Client: The target is the regulatory protein RecX from Betaproteobacteria.

Target sequence: MTGPSLKARAYQYLSRREMTRAELARKLLPHADSAEALEALLDELERLRHLSDGRFAEAWVNSKASQHGAQRLRHDLAARGVDADTIRETLASLGDSEVGRAREVWRKKFGSLPATPQEKAKQIRFLAGRGFSLTVIQRALKDIDLDDYPQD

Starting minibinder: DDDDDDDIERFIKGFDKKIAKILRKGVEEMKKKVKKLSGKSPKSKKKAREAEREILPSVMLEAVEEGADDVQLDKIFFFARELFQEFLEKAQ

A model of the two together, with the target as the first chain:
């Protein structure tokens, strides 16, 4: 008995938070006797429903969607090994709120409309870096303009 | 309620005395934290989930230290997660 079993180690990680299969695999790999033993354990934990990429994806989105657009959330989940179907299902409802979320991120960072083309480019680059599409960004900034200026 | 407490004790009695003590402590800690939560606000739900994340790791670590095998760990993890979820739902 030189240390905890691979399963005991897995439960230590899982008891603290949800993890993706890929993340748990990386954390357990240094302790596994073989890749086959590791994959068998991960399959068992999924069968027991103790490990779930779907639950992880939902928790990630609930935590990050106020700060990030859908493109960033998709890339983050994919980088963590969540499959495309799960990502698509998890993100399916975000489109309805995307412009409003972009506007809130903009309000917290800038709070004022760009006075020059250079400032506008800076604001667009920032929102794009947060994962909002150009279409979403343009609508968020246009809605603010409509509030401040007469329509044609 | 009283029936839930009987089921909890019946499950706990299936383990040796050292592991049973750990489980009783974890259940009592969770019951205590759930009683401090009121209402169904998002803040109360967040605090309830934080309580689970504080208590469950200690239960699992202590069970391993007292010699729980992999089969026992499966049972402990499943039971604790289900029980804590049940307590959280009652607090809501």

Consultant: All structures and binding effects discussed here are computed predictions, not measurements.

Client: Would you expect Leu56→Gln + Pro57→Ser + Phe77→Gln to destabilise the complex?

Consultant: Yes, it is likely destabilised severely, and no reliable pose emerges. In the starting binder, Leu56 and Pro57 on helix 3 rest against target Ser15, with Pro57 also reaching Arg16. Phe77, on helix 4, lies against the target's Tyr11, Leu14, Ser15 and His50. Polar replacements probably strip away too much nonpolar packing. The starting design remains the parent sequence, the best so far, on which each mutant is built.

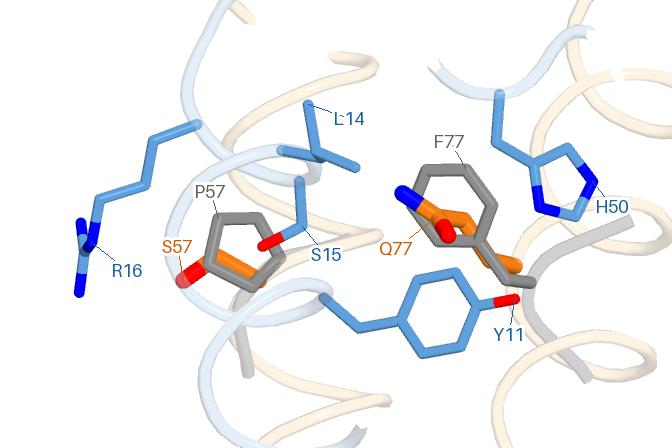
Phe77→Gln and Pro57→Ser overlaid on the parent's pose near target Tyr11, Ser15 and Arg16, with old side chains gray, new ones orange and target residues blue. Only one of the repeated predictions is pictured each time, with dashes for its possible hydrogen bonds; the text goes by what most predictions agree on, which may be fewer bonds.

Client: Would Asp74→Leu + Phe77→Glu be a gain or a loss for binding?

Consultant: A large predicted loss, with no dependable pose. Binder Asp74, on helix 4, forms a salt bridge with target Lys7, hydrogen-bonds to Tyr11 and touches Leu48. Leucine can make neither polar bond, while glutamate puts a charge where the ring of Phe77 sat. Either change could be responsible.

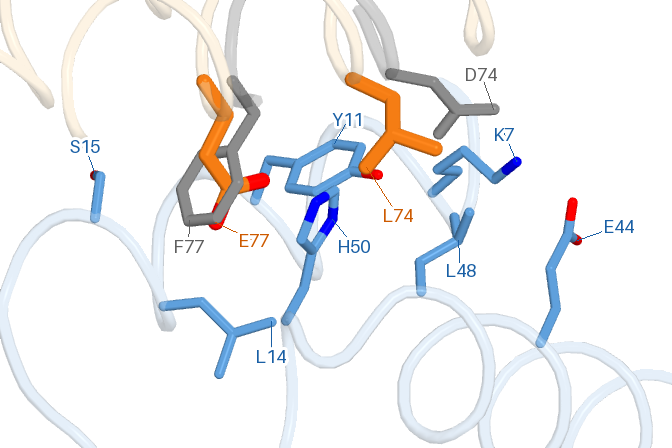
Asp74→Leu and Phe77→Glu overlaid on the parent's pose near target Lys7, Tyr11 and His50.

Client: Tell me plainly whether Leu56→His + Pro57→Leu + Met60→Tyr helps or harms binding.

Consultant: It harms predicted binding badly, and the binder's placement becomes uncertain. These helix 3 positions cover the target's Ser15, Arg16 and, through Met60, Tyr11. Rigid rings and a longer side chain at 57 may not fit together against that target helix.

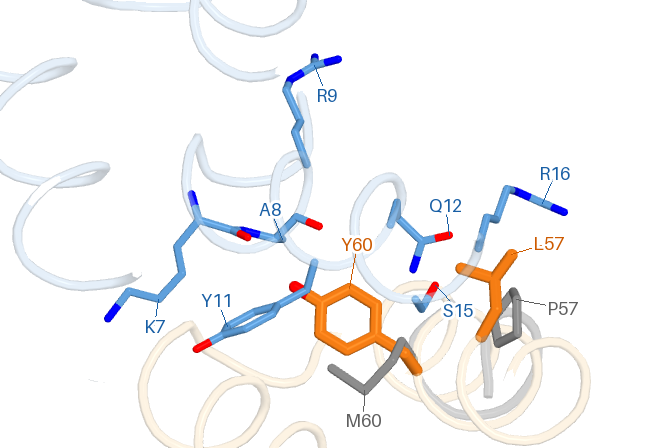
Pro57→Leu and Met60→Tyr overlaid on the parent's pose near target Tyr11, Ser15 and Arg16.

Client: Is Leu73→Phe + Asp74→Tyr a stronger binder than the parent sequence, or a weaker one?

Consultant: A much weaker one, by prediction, without a trustworthy pose. Binder Leu73 sits against target Ala8 and Tyr11. Neighbouring aromatic rings could crowd that spot, and tyrosine also gives up the charge that pairs with target Lys7.

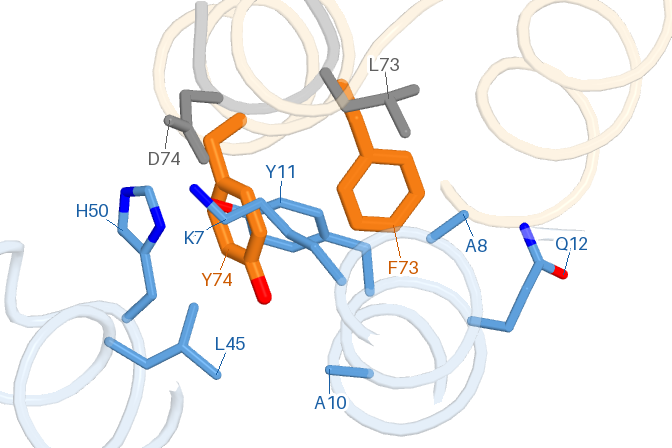
Asp74→Tyr and Leu73→Phe overlaid on the parent's pose near target Lys7, Ala8 and Tyr11.

Client: I'm worried Val64→Gly + Leu73→Asp + Asp74→Phe might wreck binding. Should I be?

Consultant: Yes, binding is predicted to worsen sharply, with no convincing arrangement left. Binder Val64 and Leu73 both cover target Ala8. Glycine removes one side chain and aspartate makes the other charged, while phenylalanine cannot bridge to target Lys7. Their separate costs are unknown.

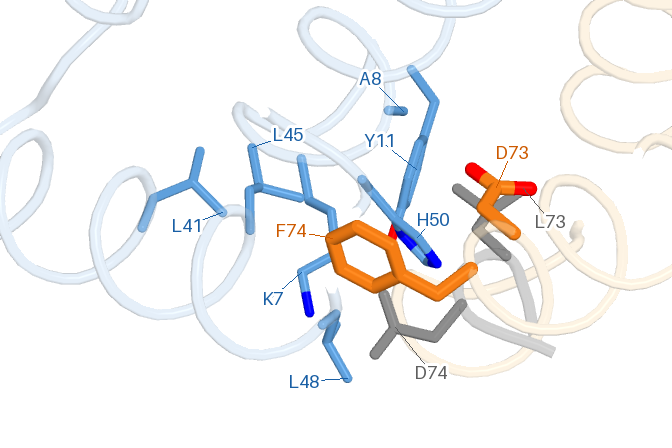
Asp74→Phe and Leu73→Asp overlaid on the parent's pose near target Lys7, Ala8 and Tyr11.

Client: Would Asp74→Ser + Phe77→Ile disrupt binding?

Consultant: Yes, predicted binding weakens and the binder shifts. Ser74 hydrogen-bonds to target His50 instead of pairing with Lys7. Ile77 keeps the target's Tyr11 and His50 but misses Leu14 and Ser15. Binder Asp70 also loses its hydrogen bond to target Ser5 and its contact with Lys7. Helix 3 finds new contacts, including Leu61 with target Pro4, but they apparently don't compensate.

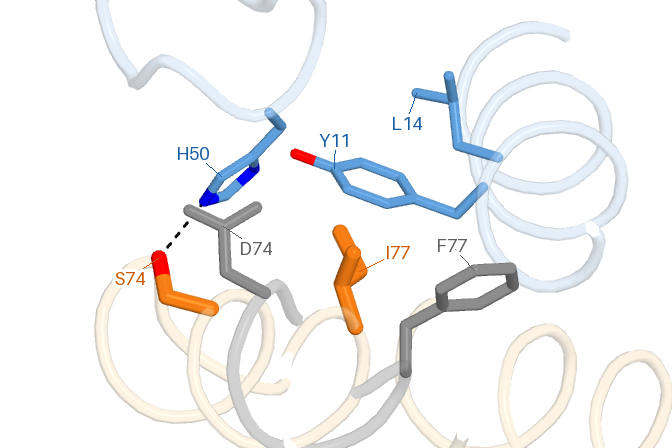
Asp74→Ser and Phe77→Ile, with the old binder laid onto the new pose, near target Tyr11, Leu14 and His50.

Client: Should I expect Glu52→Lys + Leu61→Asn + Asp74→Glu to destabilise the complex?

Consultant: No, the complex is likely stabilised. On helix 3, Leu61 only grazed target Gln12, whereas Asn61 hydrogen-bonds to it, amide to amide. The longer Glu74 keeps the salt bridge to target Lys7 and lies against Tyr11 and Leu48, though the hydrogen bond to Tyr11 goes. Position 52 has no lasting target contact either way.

Nearby, binder Met60 gains target Ser15, and Val64 moves from Ala8 to Pro4 and Gln12. Binder Leu73 loses target Tyr11, and Arg81 loses its salt bridge to target Glu18. The new hydrogen bond is a plausible contributor, but no substitution is isolated. All three carry forward as the parent sequence.

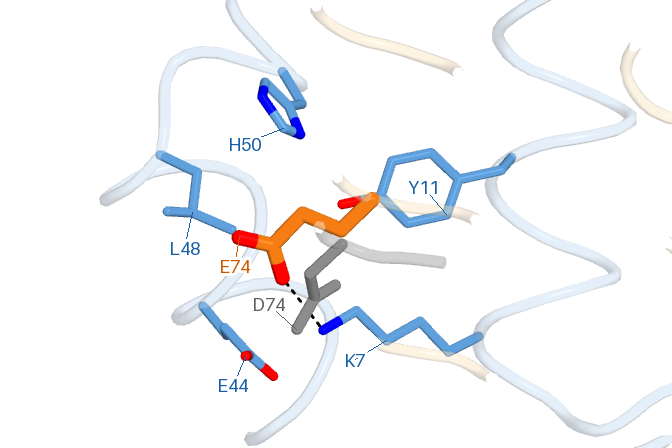
Asp74→Glu beside target Lys7, Tyr11, Glu44, Leu48 and His50.

Client: Is Met60→Ser + Glu74→Asp + Arg81→Asn a gain or a loss?

Consultant: A heavy loss in the prediction, which settles on no clear pose. Aspartate at 74 paired with target Lys7 in the starting design, so I suspect the other changes more. Serine is probably too small to replace Met60 against target Tyr11 and Ser15. Asn81 removes a positive charge near target Arg55, but any relief falls short.

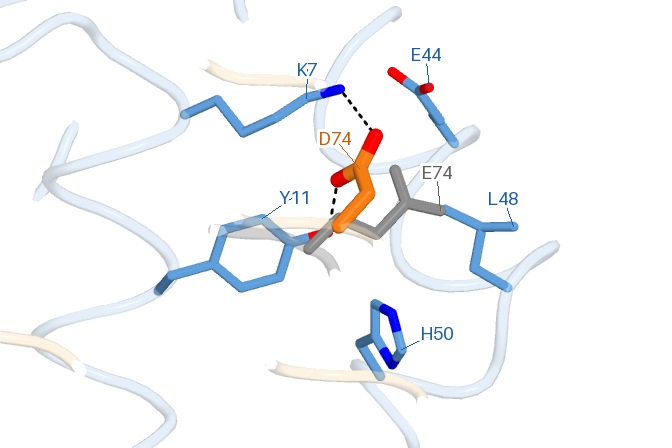
Glu74→Asp beside target Lys7, Tyr11, Glu44, Leu48 and His50.

Client: Plainly, does Leu73→Glu + Glu74→Lys + Arg81→Lys help or harm?

Consultant: It is predicted to do serious harm, leaving no credible pose. Lys74 would face target Lys7 with a like charge, even though it might suit nearby Glu44. Glu73 brings a charge to the nonpolar contact with target Ala8, and Lys81 remains positive near target Arg55.

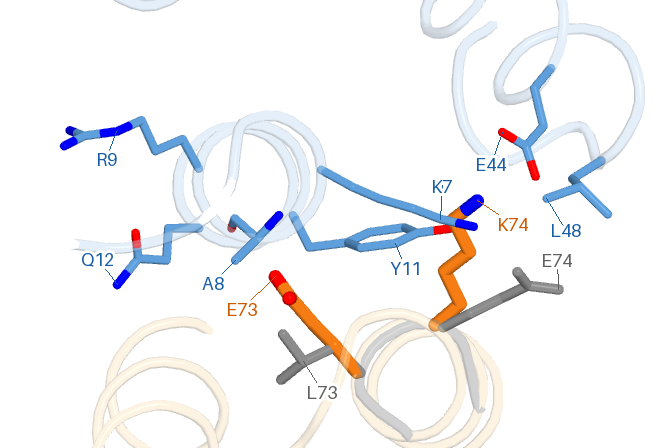
Glu74→Lys and Leu73→Glu overlaid on the parent's pose near target Lys7, Ala8 and Glu44.

Client: Which better describes Pro57→Tyr + Met60→Leu: stronger than the parent sequence, or weaker?

Consultant: Weaker, as modelled. Tyr57 keeps target Arg16 but trades Ser15 for Gln12, and binder Arg53 now leans on Arg16 too. Leu60 only brushes target Tyr11 and Ser15, where methionine sat snugly. That looser fit may explain the loss, though the bulky tyrosine could contribute.

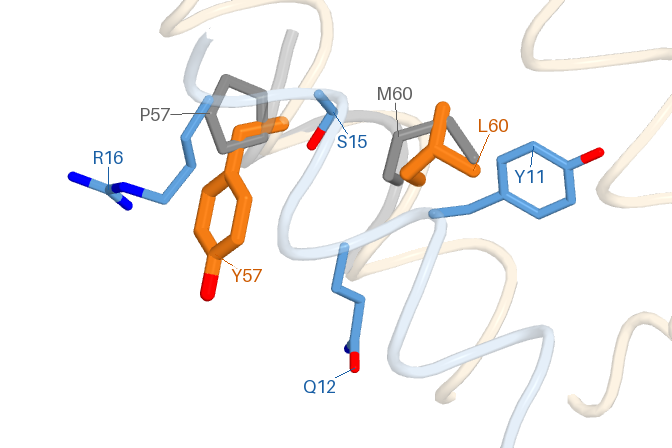
Pro57→Tyr and Met60→Leu beside target Tyr11, Gln12, Ser15 and Arg16.

Client: Should I worry about Glu66→Ala + Phe78→Gly?

Consultant: No, it should enhance predicted binding. Position 66, on helix 3, has no steady target contact, and position 78, on helix 4, hardly reaches target His50 before or after. The visible difference is at binder Arg81, which now hydrogen-bonds to the backbone of target Arg49 and rests on His50. Removing the ring one helical turn away may give it room, though Ala66 could also matter. Both substitutions join the parent sequence.

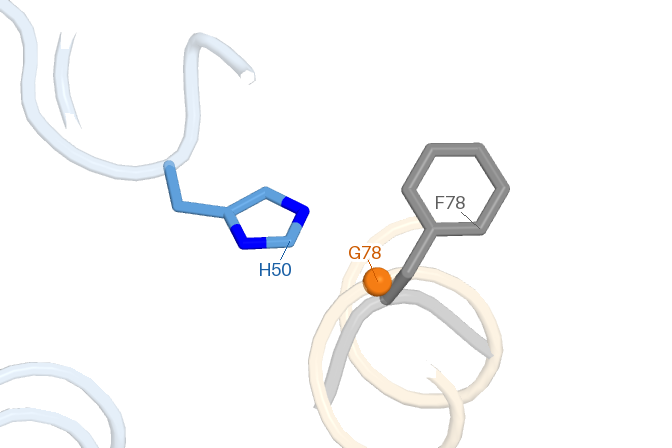
Phe78→Gly beside target His50.

Client: Does Leu73→Val + Phe77→Leu disrupt binding?

Consultant: Yes, predicted binding drops steeply. Val73 touches target Tyr11 instead of Ala8. Binder Arg81 gives up its Arg49 bond and its packing on His50, turning to target Glu18 and the His50 backbone. Leu77 reaches the same target residues as phenylalanine, so the contacts don't fully explain so large a drop. Smaller side chains may fill the space less well.

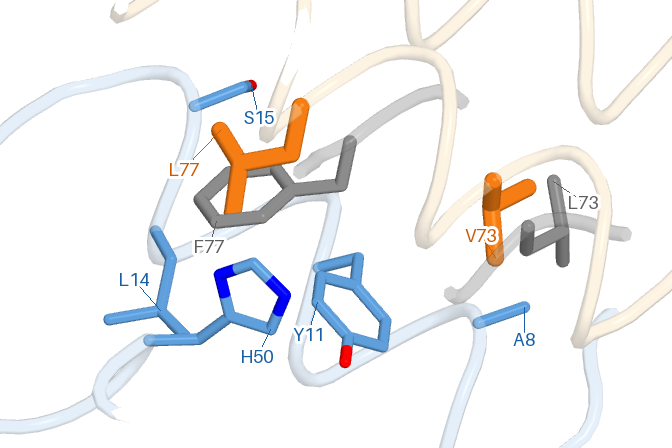
Phe77→Leu and Leu73→Val beside target Ala8, Tyr11, Leu14, Ser15 and His50.

Client: Would you expect Lys45→Tyr + Arg53→Gln + Met60→Ile to destabilise the complex?

Consultant: No, complex stability likely stays about the same. Binder position 45 stays clear of the target, and 53 only skims target Arg16 with either side chain. Ile60 preserves the contacts with target Tyr11 and Ser15 and adds Gln12, so it seems a fair substitute for methionine. The parent sequence is kept.

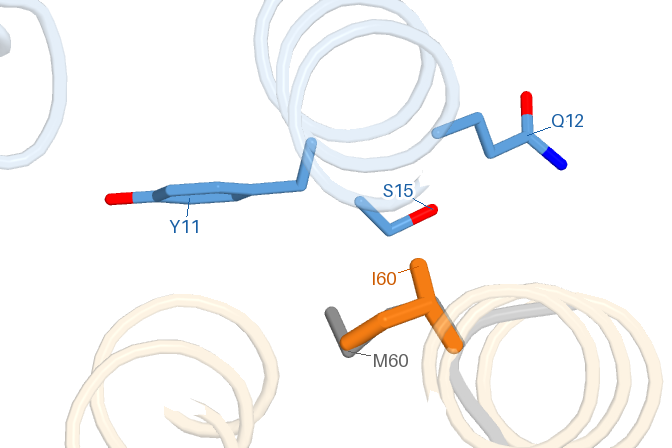
Met60→Ile beside target Tyr11, Gln12 and Ser15.

Client: Would Gly14→Lys + Lys45→Tyr + Val64→Ile be a gain or a loss?

Consultant: Neither one, by prediction. Binder positions 14, on helix 1, and 45 make no persistent target contact. The slightly larger Ile64 keeps target Pro4 and Gln12 and adds Ala8, while binder Arg81 slips off target His50. These changes may offset each other, and none is carried forward.

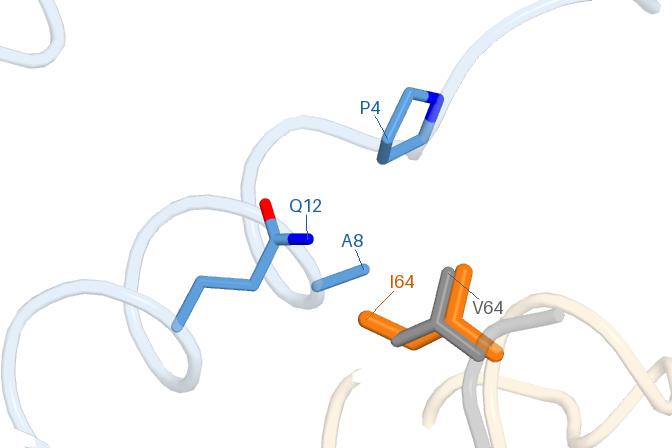
Val64→Ile beside target Pro4, Ala8 and Gln12.

Client: Tell me whether Asp2→Glu + Met60→Ile helps or harms.

Consultant: Neither, really; predicted binding is about level. Binder residue 2 lies in a loop without steady target contact. Ile60 again adds target Gln12 to Tyr11 and Ser15. Seeing this with different accompanying substitutions suggests that isoleucine is tolerated, but that the extra contact buys little. The parent sequence stands.

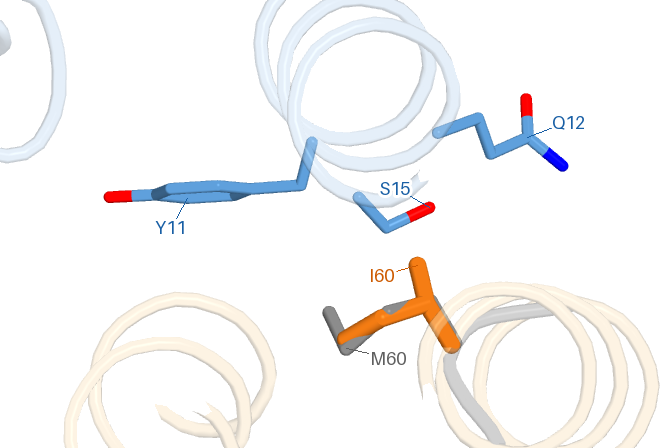
Met60→Ile with target Tyr11, Gln12 and Ser15 around it.

Client: Is Glu74→Val + Phe77→Thr + Gly78→Tyr stronger or weaker than the parent sequence?

Consultant: Far weaker in the prediction, with no reliable pose. Valine cannot pair with target Lys7, and threonine offers little of the surface that Phe77 spreads across target Tyr11, Leu14, Ser15 and His50. Tyr78 also restores bulk near binder Arg81, possibly displacing it.

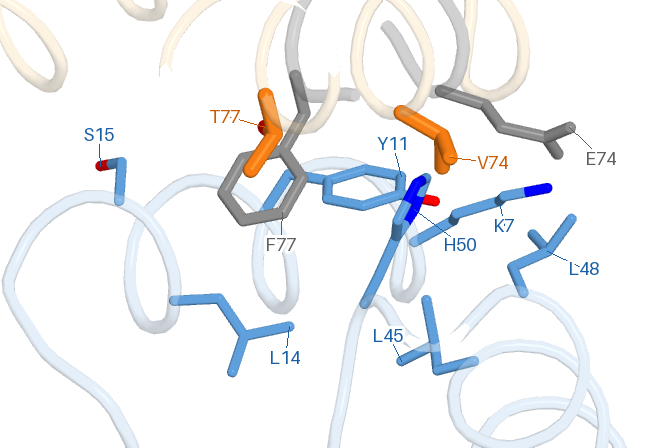
Glu74→Val and Phe77→Thr overlaid on the parent's pose near target Lys7, Tyr11 and His50.

Client: Which design comes out best overall?

Consultant: The one carrying Glu52→Lys + Leu61→Asn + Glu66→Ala + Asp74→Glu + Phe78→Gly. It is predicted to bind far better than the starting design, with a confidently modelled interface.

Final sequence: DDDDDDDIERFIKGFDKKIAKILRKGVEEMKKKVKKLSGKSPKSKKKAREAKREILPSVMNEAVEAGADDVQLEKIFGFARELFQEFLEKAQ

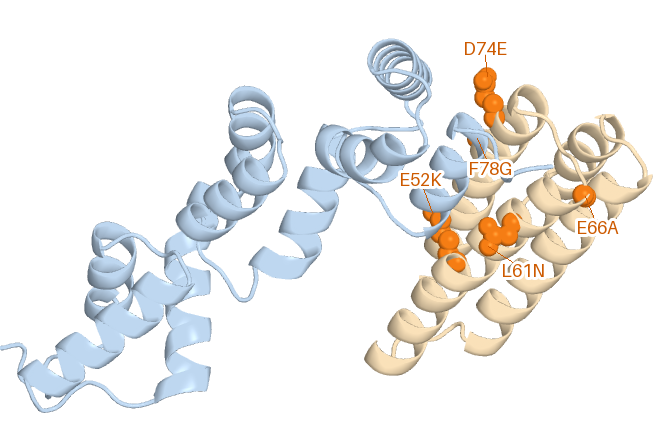
The whole final complex, target pale blue and binder pale orange, with side chains that differ from the start as orange spheres.

Client: What does this target want from a binder?

Consultant: The predictions favor binder helices 3 and 4 lying against the target helix that runs from Lys7 to Arg16. On helix 4, they favor phenylalanine at 77 against target Tyr11, Leu14, Ser15 and His50, an acidic residue at 74 for Lys7, and leucine at 73 over Ala8. The best design also keeps Asp70 bonded to target Ser5, and has glycine at 78 with Arg81 reaching the target's Arg49 backbone.

On helix 3, they favor Leu56 and Pro57 by target Ser15, methionine or isoleucine at 60 against Tyr11, asparagine at 61 for Gln12, and valine or isoleucine at 64 by Pro4.

They disfavor making the nonpolar contacts polar or charged, shrinking Phe77, removing the negative charge at 74, and putting aromatic rings at 57, 60 or 73. Every mutant changes several positions, so these preferences are inferred from combinations.